# Nanobody variants against an OmpR family response regulator

## The starting design

The starting design was a 118-residue nanobody modelled against a DNA-binding response regulator of the OmpR family from Alphaproteobacteria. Its CDR1, CDR2 and adjoining framework lay along a target helix, while CDR3 reached across to a neighboring loop. All structures and outcomes here were computed, not measured in the lab.

Target sequence: MSAAALLLVVEDEPLILMELETALEDAGFQVLSAHDAKTAMRLYGERSADVRAVLTDIRLGNGPTGWDVARHARESVPTLPVVYVSGDSAGDWAVHGVPNSVMIPKPYAFAQIVTAVSTLMNAPDQLLTQPQN

Starting nanobody sequence: QGQLVESGGGLVQPGGSLRLSCADAGDSFSNSFLAWYRQAPGKERELVARISVKGRIKYADFVKGRFTISRDNAKSTLYLQMNSLKPEDTAMYYCARVDSLIGGQAYWGQGTRVTVSA

In silico complex, binder last:
């Protein structure tokens, strides 16, 4: 129980968020869920020491995007694992994605989500940490 | 891409029962997260019950044992047995699914109307 990794999951469609939460919990994660970027960034600020990875859709209705959520989270934890889910082109990820993140295009199989999150969380810290200076 | 079709709604007296069905013509039903939602006139759509791919069930607090969600994967059909119906249960009832193998999209039916009145 105390070993279960806490994920911040951001998805604006309530049914999809509920499915993701359920499936990730079944896979052994704890989930902190938000339906928009503003709520996600607030929850992250409250729990930044505990959150082990961010899984976010890019388009989150009107307002800030998943790009903004990831950048906000990386301000306090520069190597935080980030997985984006998007129907958009890979070009947007190349421009806006945080370093060493993964983008999973829609439609996706849930197993891709679990694999991406697990891989990033298990990567050596040196690969996820940007050189200082 | 299946189409979700709800049936079983109607007019019923308080304390009565209805069984809602949701048939999915698609071929991915058994790998889908399924839910019933309802929307009363002038109100926002709200969760009634959901059942995961593995069969784990959750009900909204207002259900309090009166409704039972179930799925029959062989018939590609989702059910909601509604007992002890109250006037406040009057709403359009929608089924919804999210495919766990082709995720990131929710599919909704057109709804079936339930009216509970004397």
């Amino acid at each position: 129980m105390s070993a279960a990794a806490l994920l911040l999951v951001v998805e604006d469609e309530p049914l999809i968020l509920m499915e993701l939460e359920t499936a990730l919990e079944d896979a052994g994660f704890q989930v902190l869920s938000a339906h928009d970027a503003k709520t996600a960034m607030r929850l992250y600020g409250e729990r930044s020491a505990d959150v082990r990875a961010v899984l976010t859709d890019i388009r989150l209705g009107n307002g800030p995007t998943g790009w903004d959520v990831a950048r906000h989270a990386r301000e306090s934890v520069p190597t935080l694992p980030v997985v984006y889910v998007s129907g958009d082109s890979a070009g947007d990820w190349a421009v806006h994605g945080v370093p060493n993140s993964v983008m999973i295009p829609k439609p996706y199989a849930f197993a891709q989500i679990v694999t991406a999150v697990s891989t990033l969380m298990n990567a050596p810290d040196q690969l996820l940490t940007q050189p200082q200076n | 891409q299946g189409q979700l079709v709800e049936s079983g709604g109607g007019l019923v007296q308080p304390g009565g029962s209805l069984r809602l069905s949701c048939a999915d013509a698609g071929d991915s039903f058994s790998n889908s997260f399924l839910a019933w939602y309802r929307q009363a006139p002038g109100k926002e759509r709200e969760l009634v019950a959901r059942i995961s791919v593995k069969g784990r069930i959750k009900y909204a607090d207002f259900v309090k044992g009166r409704f039972t969600i179930s799925r029959d994967n062989a018939k590609s059909t989702l059910y909601l047995q509604m007992n002890s119906l109250k006037p406040e249960d009057t709403a359009m009832y929608y089924c919804a699914r999210v495919d766990s193998l082709i995720g990131g999209q929710a599919y909704w039916g057109q709804g079936t109307r339930v009216t509970v009145s004397a």

Residues were numbered sequentially along each chain, without an antibody scheme. The binder's Phe33 rested on target Leu15, Met18, Glu19 and Thr22, and its Val98 on Leu15, Ile16 and Glu19. Binder Leu47 and Ala106 covered target Met18 and Leu15, respectively. At one edge, binder Arg56 formed a salt bridge with target Asp26. At the other, binder Ile102 lay against target Pro107, and binder Gly103 shared a backbone hydrogen bond with target Tyr108.

Each step mutated the best design so far, called the incumbent, and was compared with it.

## CDR2 and the acidic residues of the helix

Step 1 made the mutation Lys54→Val in CDR2, where the lysine only grazed target Asp26. The calculation strongly disfavored it, and the starting design was kept. The variant could not be placed on the target with confidence. So slight a contact hardly explained the loss, although a positive charge may have helped at a distance near this acidic residue.

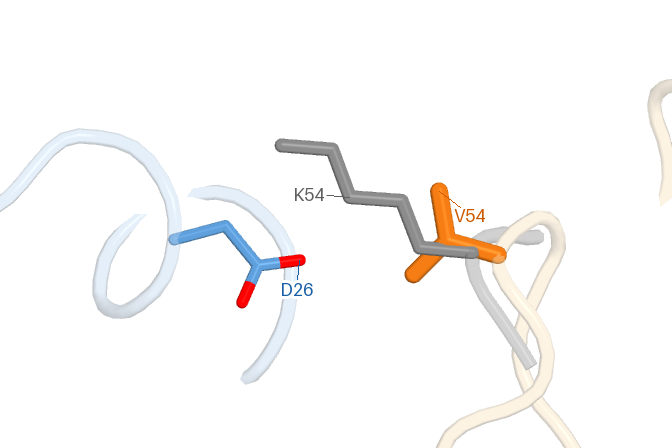
Lys54→Val near target Asp26, with the old side chain in gray, the new one in orange and the target in blue. Each close-up shows one of several predicted models, with close polar atoms joined by dashes; a bond that most other predictions lack is treated as absent in the text.

Step 2 combined Arg56→Tyr in CDR2 with Ser100→Leu in CDR3. The arginine had leaned on target Asp26 and paired with its charge, while the serine had brushed target Glu19 and Phe110. The pair was predicted to be highly deleterious and was dropped. No reliable pose emerged. Losing the salt bridge was a plausible cause, but the two mutations could not be judged separately.

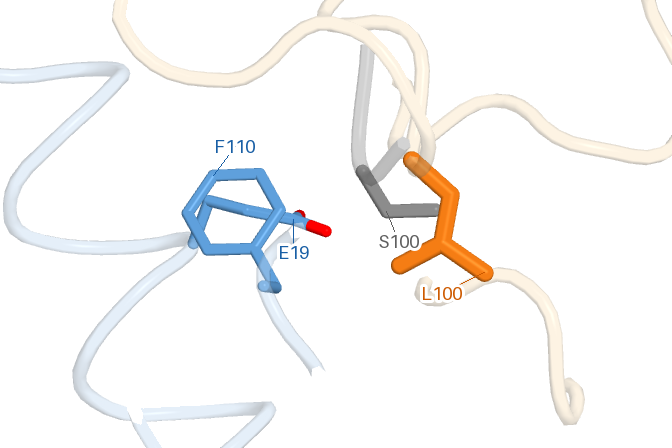
Ser100→Leu, with target Glu19 and Phe110.

In step 3, Arg56→Lys replaced the same partner of target Asp26. The variant was superior by the score and became the incumbent. Lys56 kept the salt bridge without the arginine's packing. Elsewhere, binder Arg50 gained a salt bridge with target Glu19, and binder Ala35 met target Leu15. Binder Phe33 left target Leu15, Met18 and Thr22 and picked up Phe110. The smaller cation may have let the nanobody settle differently while preserving the charge pair.

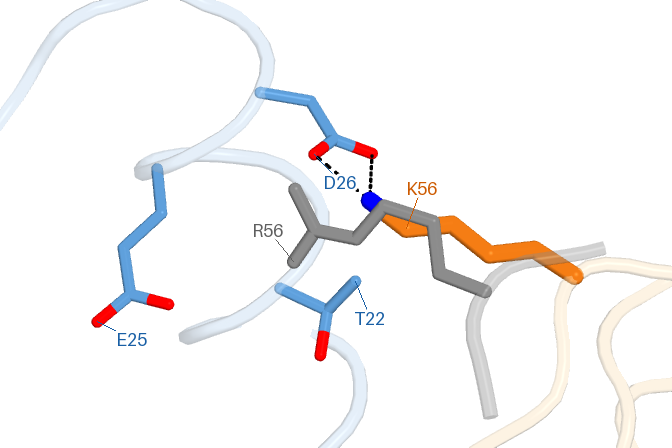
Arg56→Lys, with target Thr22, Glu25 and Asp26.

## The helix face and the adjacent loop

Step 4 paired Arg50→Glu in CDR2 with Ile102→Leu in CDR3. Arg50 had packed against target Met18, formed the salt bridge with Glu19 and hydrogen-bonded to Thr22, while Ile102 had rested on target Pro107. The result was far inferior by the score and was discarded. It had no dependable pose. Putting a carboxylate beside target Glu19 probably turned attraction into repulsion, though this step alone could not assign the blame.

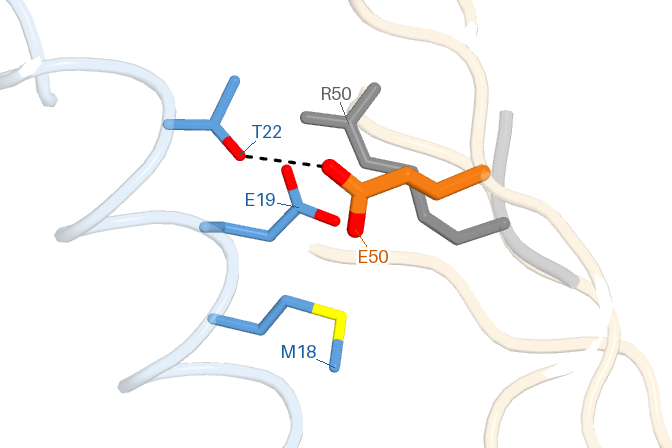
Arg50→Glu, with target Met18, Glu19 and Thr22.

Step 5 introduced Gly104→Gln in CDR3, where the glycine's backbone had hydrogen-bonded to target Lys106. This was heavily disfavored by the calculation, so the incumbent stood. The complex was too uncertain for contacts to be read. Glycine fits tight spaces and allows backbone angles that other residues resist, and either property could have mattered here.

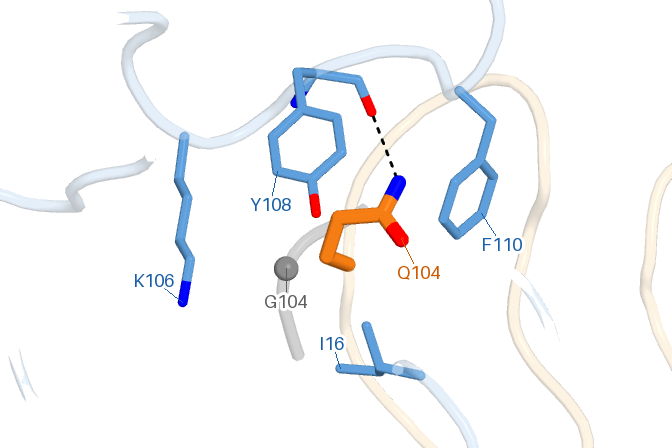
Gly104→Gln, with target Ile16, Lys106, Tyr108 and Phe110.

Step 6 brought together Ala35→Phe in CDR1 and Arg50→Phe. The alanine had touched target Leu15, and the arginine had engaged target Met18, Glu19 and Thr22. The combination was predicted to be deleterious and was not kept. Phe35 lay on target Leu15 and Met18, and Phe50 on Thr22. Binder Phe33 moved from target Phe110 to Thr22, while binder Val98 and Ala106 picked up target Glu19 and Leu15, respectively. The added packing apparently did not repay the loss of the arginine's polar bonds, although neither mutation was tried alone.

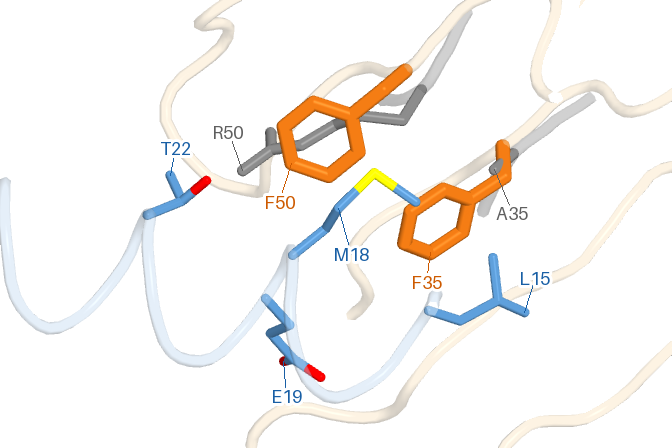
Arg50→Phe and Ala35→Phe, with target Leu15, Met18, Glu19 and Thr22.

Step 7 tried Ile102→Arg at the binder's contact with target Pro107. The prediction was neutral, and the incumbent retained its isoleucine. Arg102 lay against the same proline, suggesting that the aliphatic stem of arginine could stand in for a hydrophobic side chain.

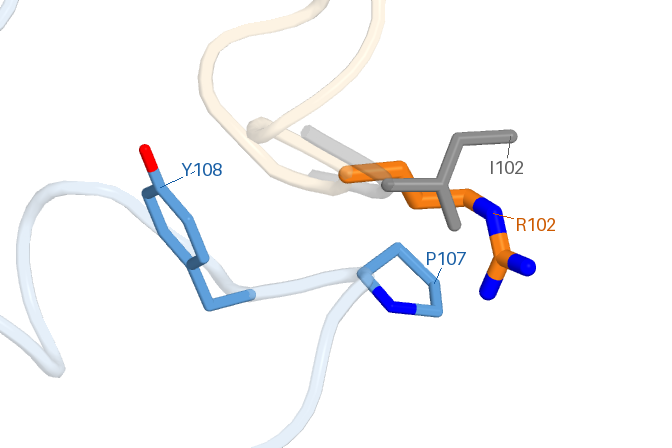
Ile102→Arg, with target Pro107 and Tyr108.

Step 8 made Ser52→Thr in CDR2, at a serine with no persistent target contact. The calculation disfavored the mutation, and it was set aside. Thr52 just reached target Thr22. Binder Phe33 shifted from target Phe110 to Thr22, binder Ala35 lost target Leu15, and the salt bridge between binder Arg50 and target Glu19 disappeared. In this background, the extra methyl group seemed to disturb neighboring contacts while adding little of its own.

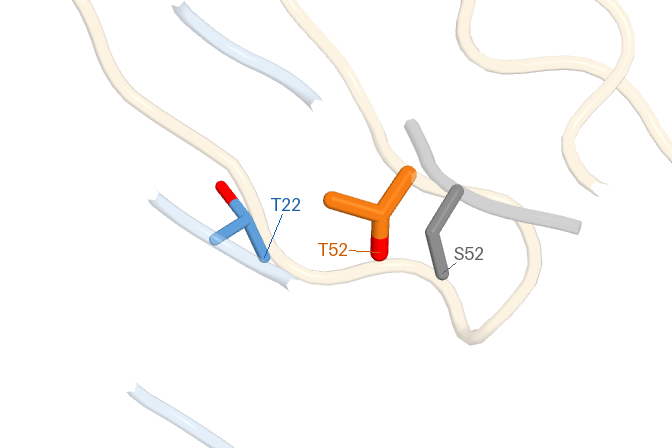
Ser52→Thr, with target Thr22.

Step 9 applied Arg50→His and Lys56→His. These residues had formed the salt bridges to target Glu19 and Asp26, with Arg50 also contacting target Met18 and Thr22. By the score the variant was greatly inferior, and the incumbent remained. No convincing placement was found. Histidine is shorter than either residue and mostly uncharged at neutral pH, so it probably sustained neither bridge.

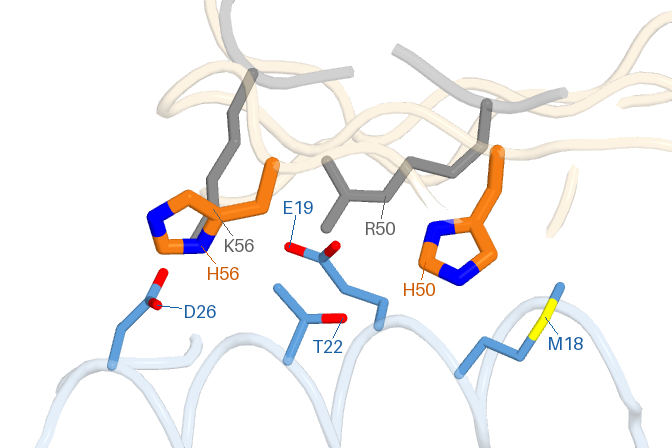
Arg50→His and Lys56→His, with target Met18, Glu19, Thr22 and Asp26.

Step 10 made Arg50→His alone, replacing the side chain that met target Met18, Glu19 and Thr22. It was predicted to be severely deleterious and was rejected. The pose was again uncertain, even with binder Lys56 intact. Together with the glutamate and phenylalanine variants, this suggested that position 50 depended on arginine's reach and positive charge.

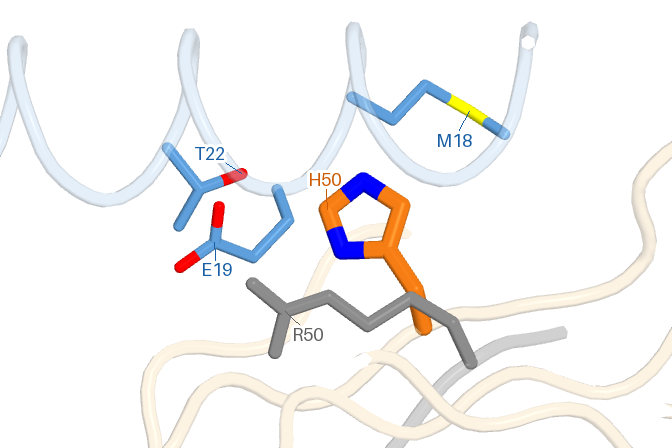
Arg50→His, with target Met18, Glu19 and Thr22.

Step 11 combined Ser52→Thr with Ile102→Arg. In the incumbent, the serine had no lasting target partner and the isoleucine sat on target Pro107. The calculation favored the pair, and both mutations joined Lys56 in the new incumbent. Thr52 lightly touched target Thr22, and Arg102 maintained the proline contact. These contacts did not explain why a disfavored mutation and a neutral one helped together, but their predicted effects were evidently not additive.

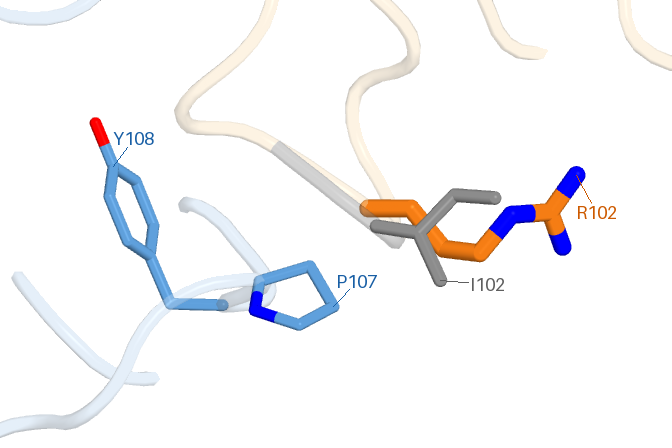
Ile102→Arg, shown beside target Pro107 and Tyr108.

## CDR3 along the target loop

Step 12 introduced Gly104→Leu. In this incumbent, the glycine made only glancing contact with target Ile16, Lys106 and Tyr108. The mutant was far inferior by the score and was not carried forward. Like the glutamine variant, it gave no trustworthy pose. Similar results from a polar and a nonpolar side chain pointed to limited room or backbone geometry as the likely constraint.

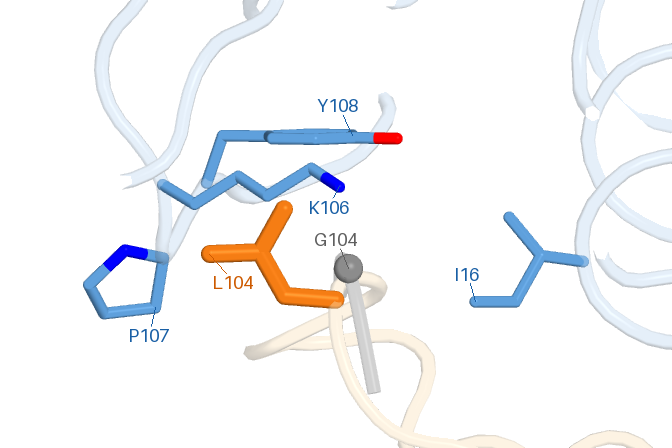
Gly104→Leu, with target Ile16, Lys106, Pro107 and Tyr108.

In step 13, Arg102→Leu changed the residue lying against target Pro107. This was predicted to be beneficial, and the variant took over as incumbent. Leu102 kept the proline contact, and two framework contacts appeared: binder Tyr37 hydrogen-bonded to the backbone of target Leu15, and binder Trp108 packed against target Glu13. Isoleucine, arginine and leucine all offered nonpolar surface to the proline ring, but leucine's shape may have seated the nanobody better than arginine's did.

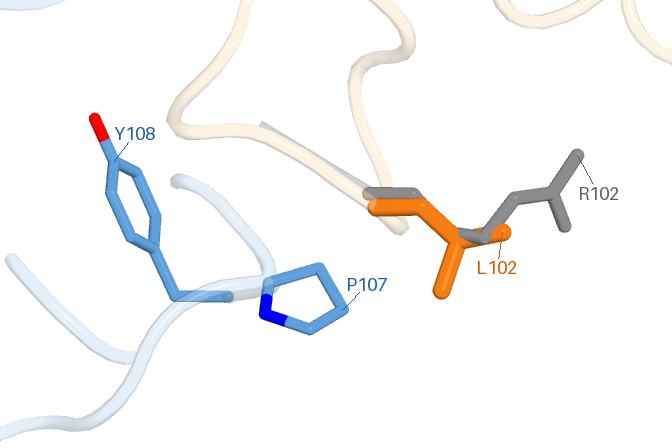
Arg102→Leu, with target Pro107 and Tyr108.

Step 14 made Gln105→Pro, at a glutamine that only skimmed target Ile16. The calculation disfavored it by a wide margin, leaving the incumbent unchanged. No binding arrangement was predicted with confidence. Since the glutamine contributed little direct contact, proline's rigid ring and missing amide hydrogen probably upset the conformation of CDR3.

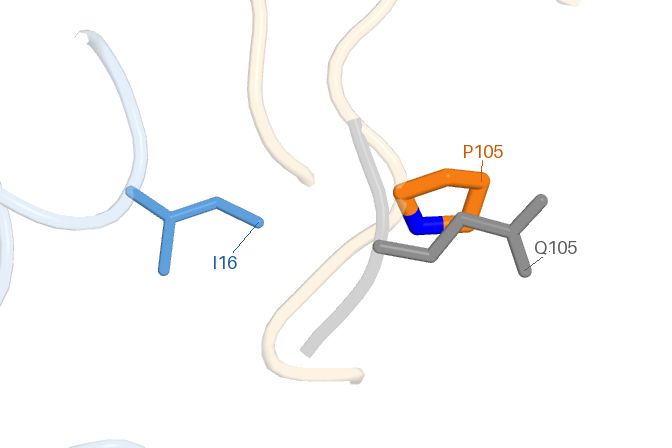
Gln105→Pro, with target Ile16.

Step 15 tested Ser100→Met, where the serine now shared a backbone hydrogen bond with target Phe110. The mutation was predicted to be strongly deleterious, and serine stayed. Met100 preserved that bond and added packing against Phe110. However, binder Phe33 lost target Phe110, binder Arg50 lost its packing on target Glu19, and binder Leu101 lost its backbone bond with target Ala109. Methionine may have competed with Phe33 for the same surface and pushed the loop out of line. Excess bulk would also fit the leucine variant of step 2, though that carried a second mutation.

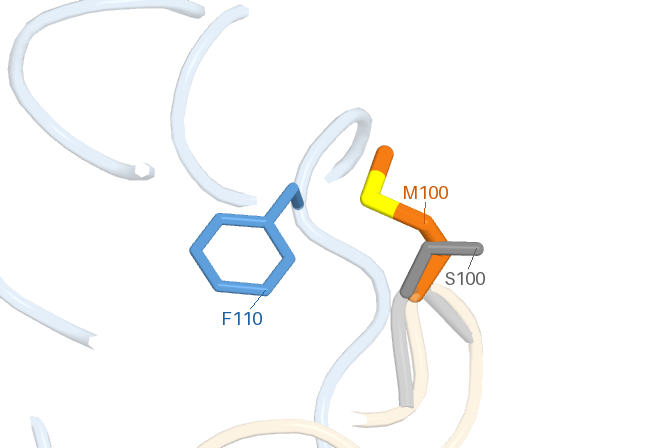
Ser100→Met, with target Phe110.

Step 16 made Gly104→Asp, at a glycine whose backbone was again hydrogen-bonded to target Lys106. The variant was inferior by the score and was not adopted. Asp104 packed against target Lys106 and Pro107, but the hydrogen bond was gone. Its shorter side chain, or its negative charge near the lysine, might explain why it cost less than glutamine or leucine had.

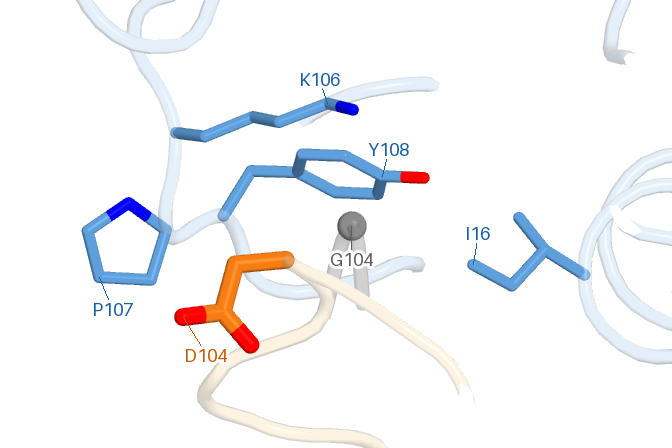
Gly104→Asp, with target Ile16, Lys106, Pro107 and Tyr108.

## The whole interface

The best design overall was the incumbent from step 13, which differed from the start by Ser52→Thr, Arg56→Lys and Ile102→Leu. It was far superior to the starting design by the score, although its interface was predicted with only moderate confidence.

Final nanobody sequence: QGQLVESGGGLVQPGGSLRLSCADAGDSFSNSFLAWYRQAPGKERELVARITVKGKIKYADFVKGRFTISRDNAKSTLYLQMNSLKPEDTAMYYCARVDSLLGGQAYWGQGTRVTVSA

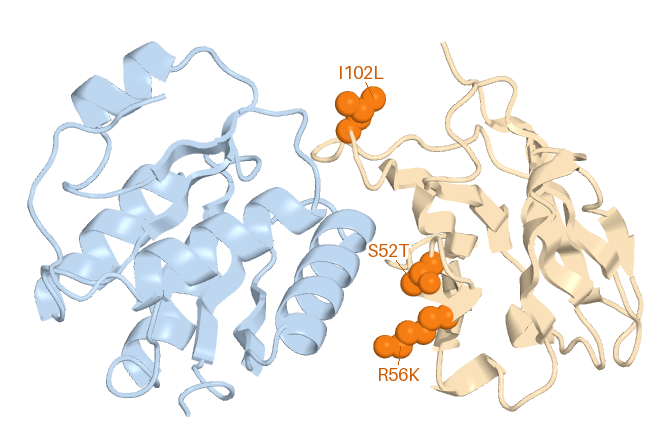
The final complex, with the target in pale blue, the binder in pale orange and the side chains that differ from the start as orange spheres.

Along the target helix, the predictions favored long, positively charged binder side chains: arginine at position 50 against target Met18, Glu19 and Thr22, and lysine at 56 against target Asp26. They also preferred lysine to valine at 54, while threonine at 52 helped only alongside a change at 102. Nonpolar and aromatic binder residues (Phe33, Ala35, Tyr37, Leu47 and Val98) covered the patch formed by target Pro14, Leu15, Ile16, Met18 and Phe110, with binder Ala106 and Trp108 meeting target Glu13.

Along the target stretch from Lys106 to Phe110, the predictions favored a CDR3 that bonded through its backbone at positions 100, 101, 103 and 104. That arrangement did best with a small serine at 100, leucine at 102 against target Pro107, and glycine at 104. The changes to avoid, according to the calculation, were removing positive charge from CDR2, adding bulk at 100 or 104, and placing proline at 105.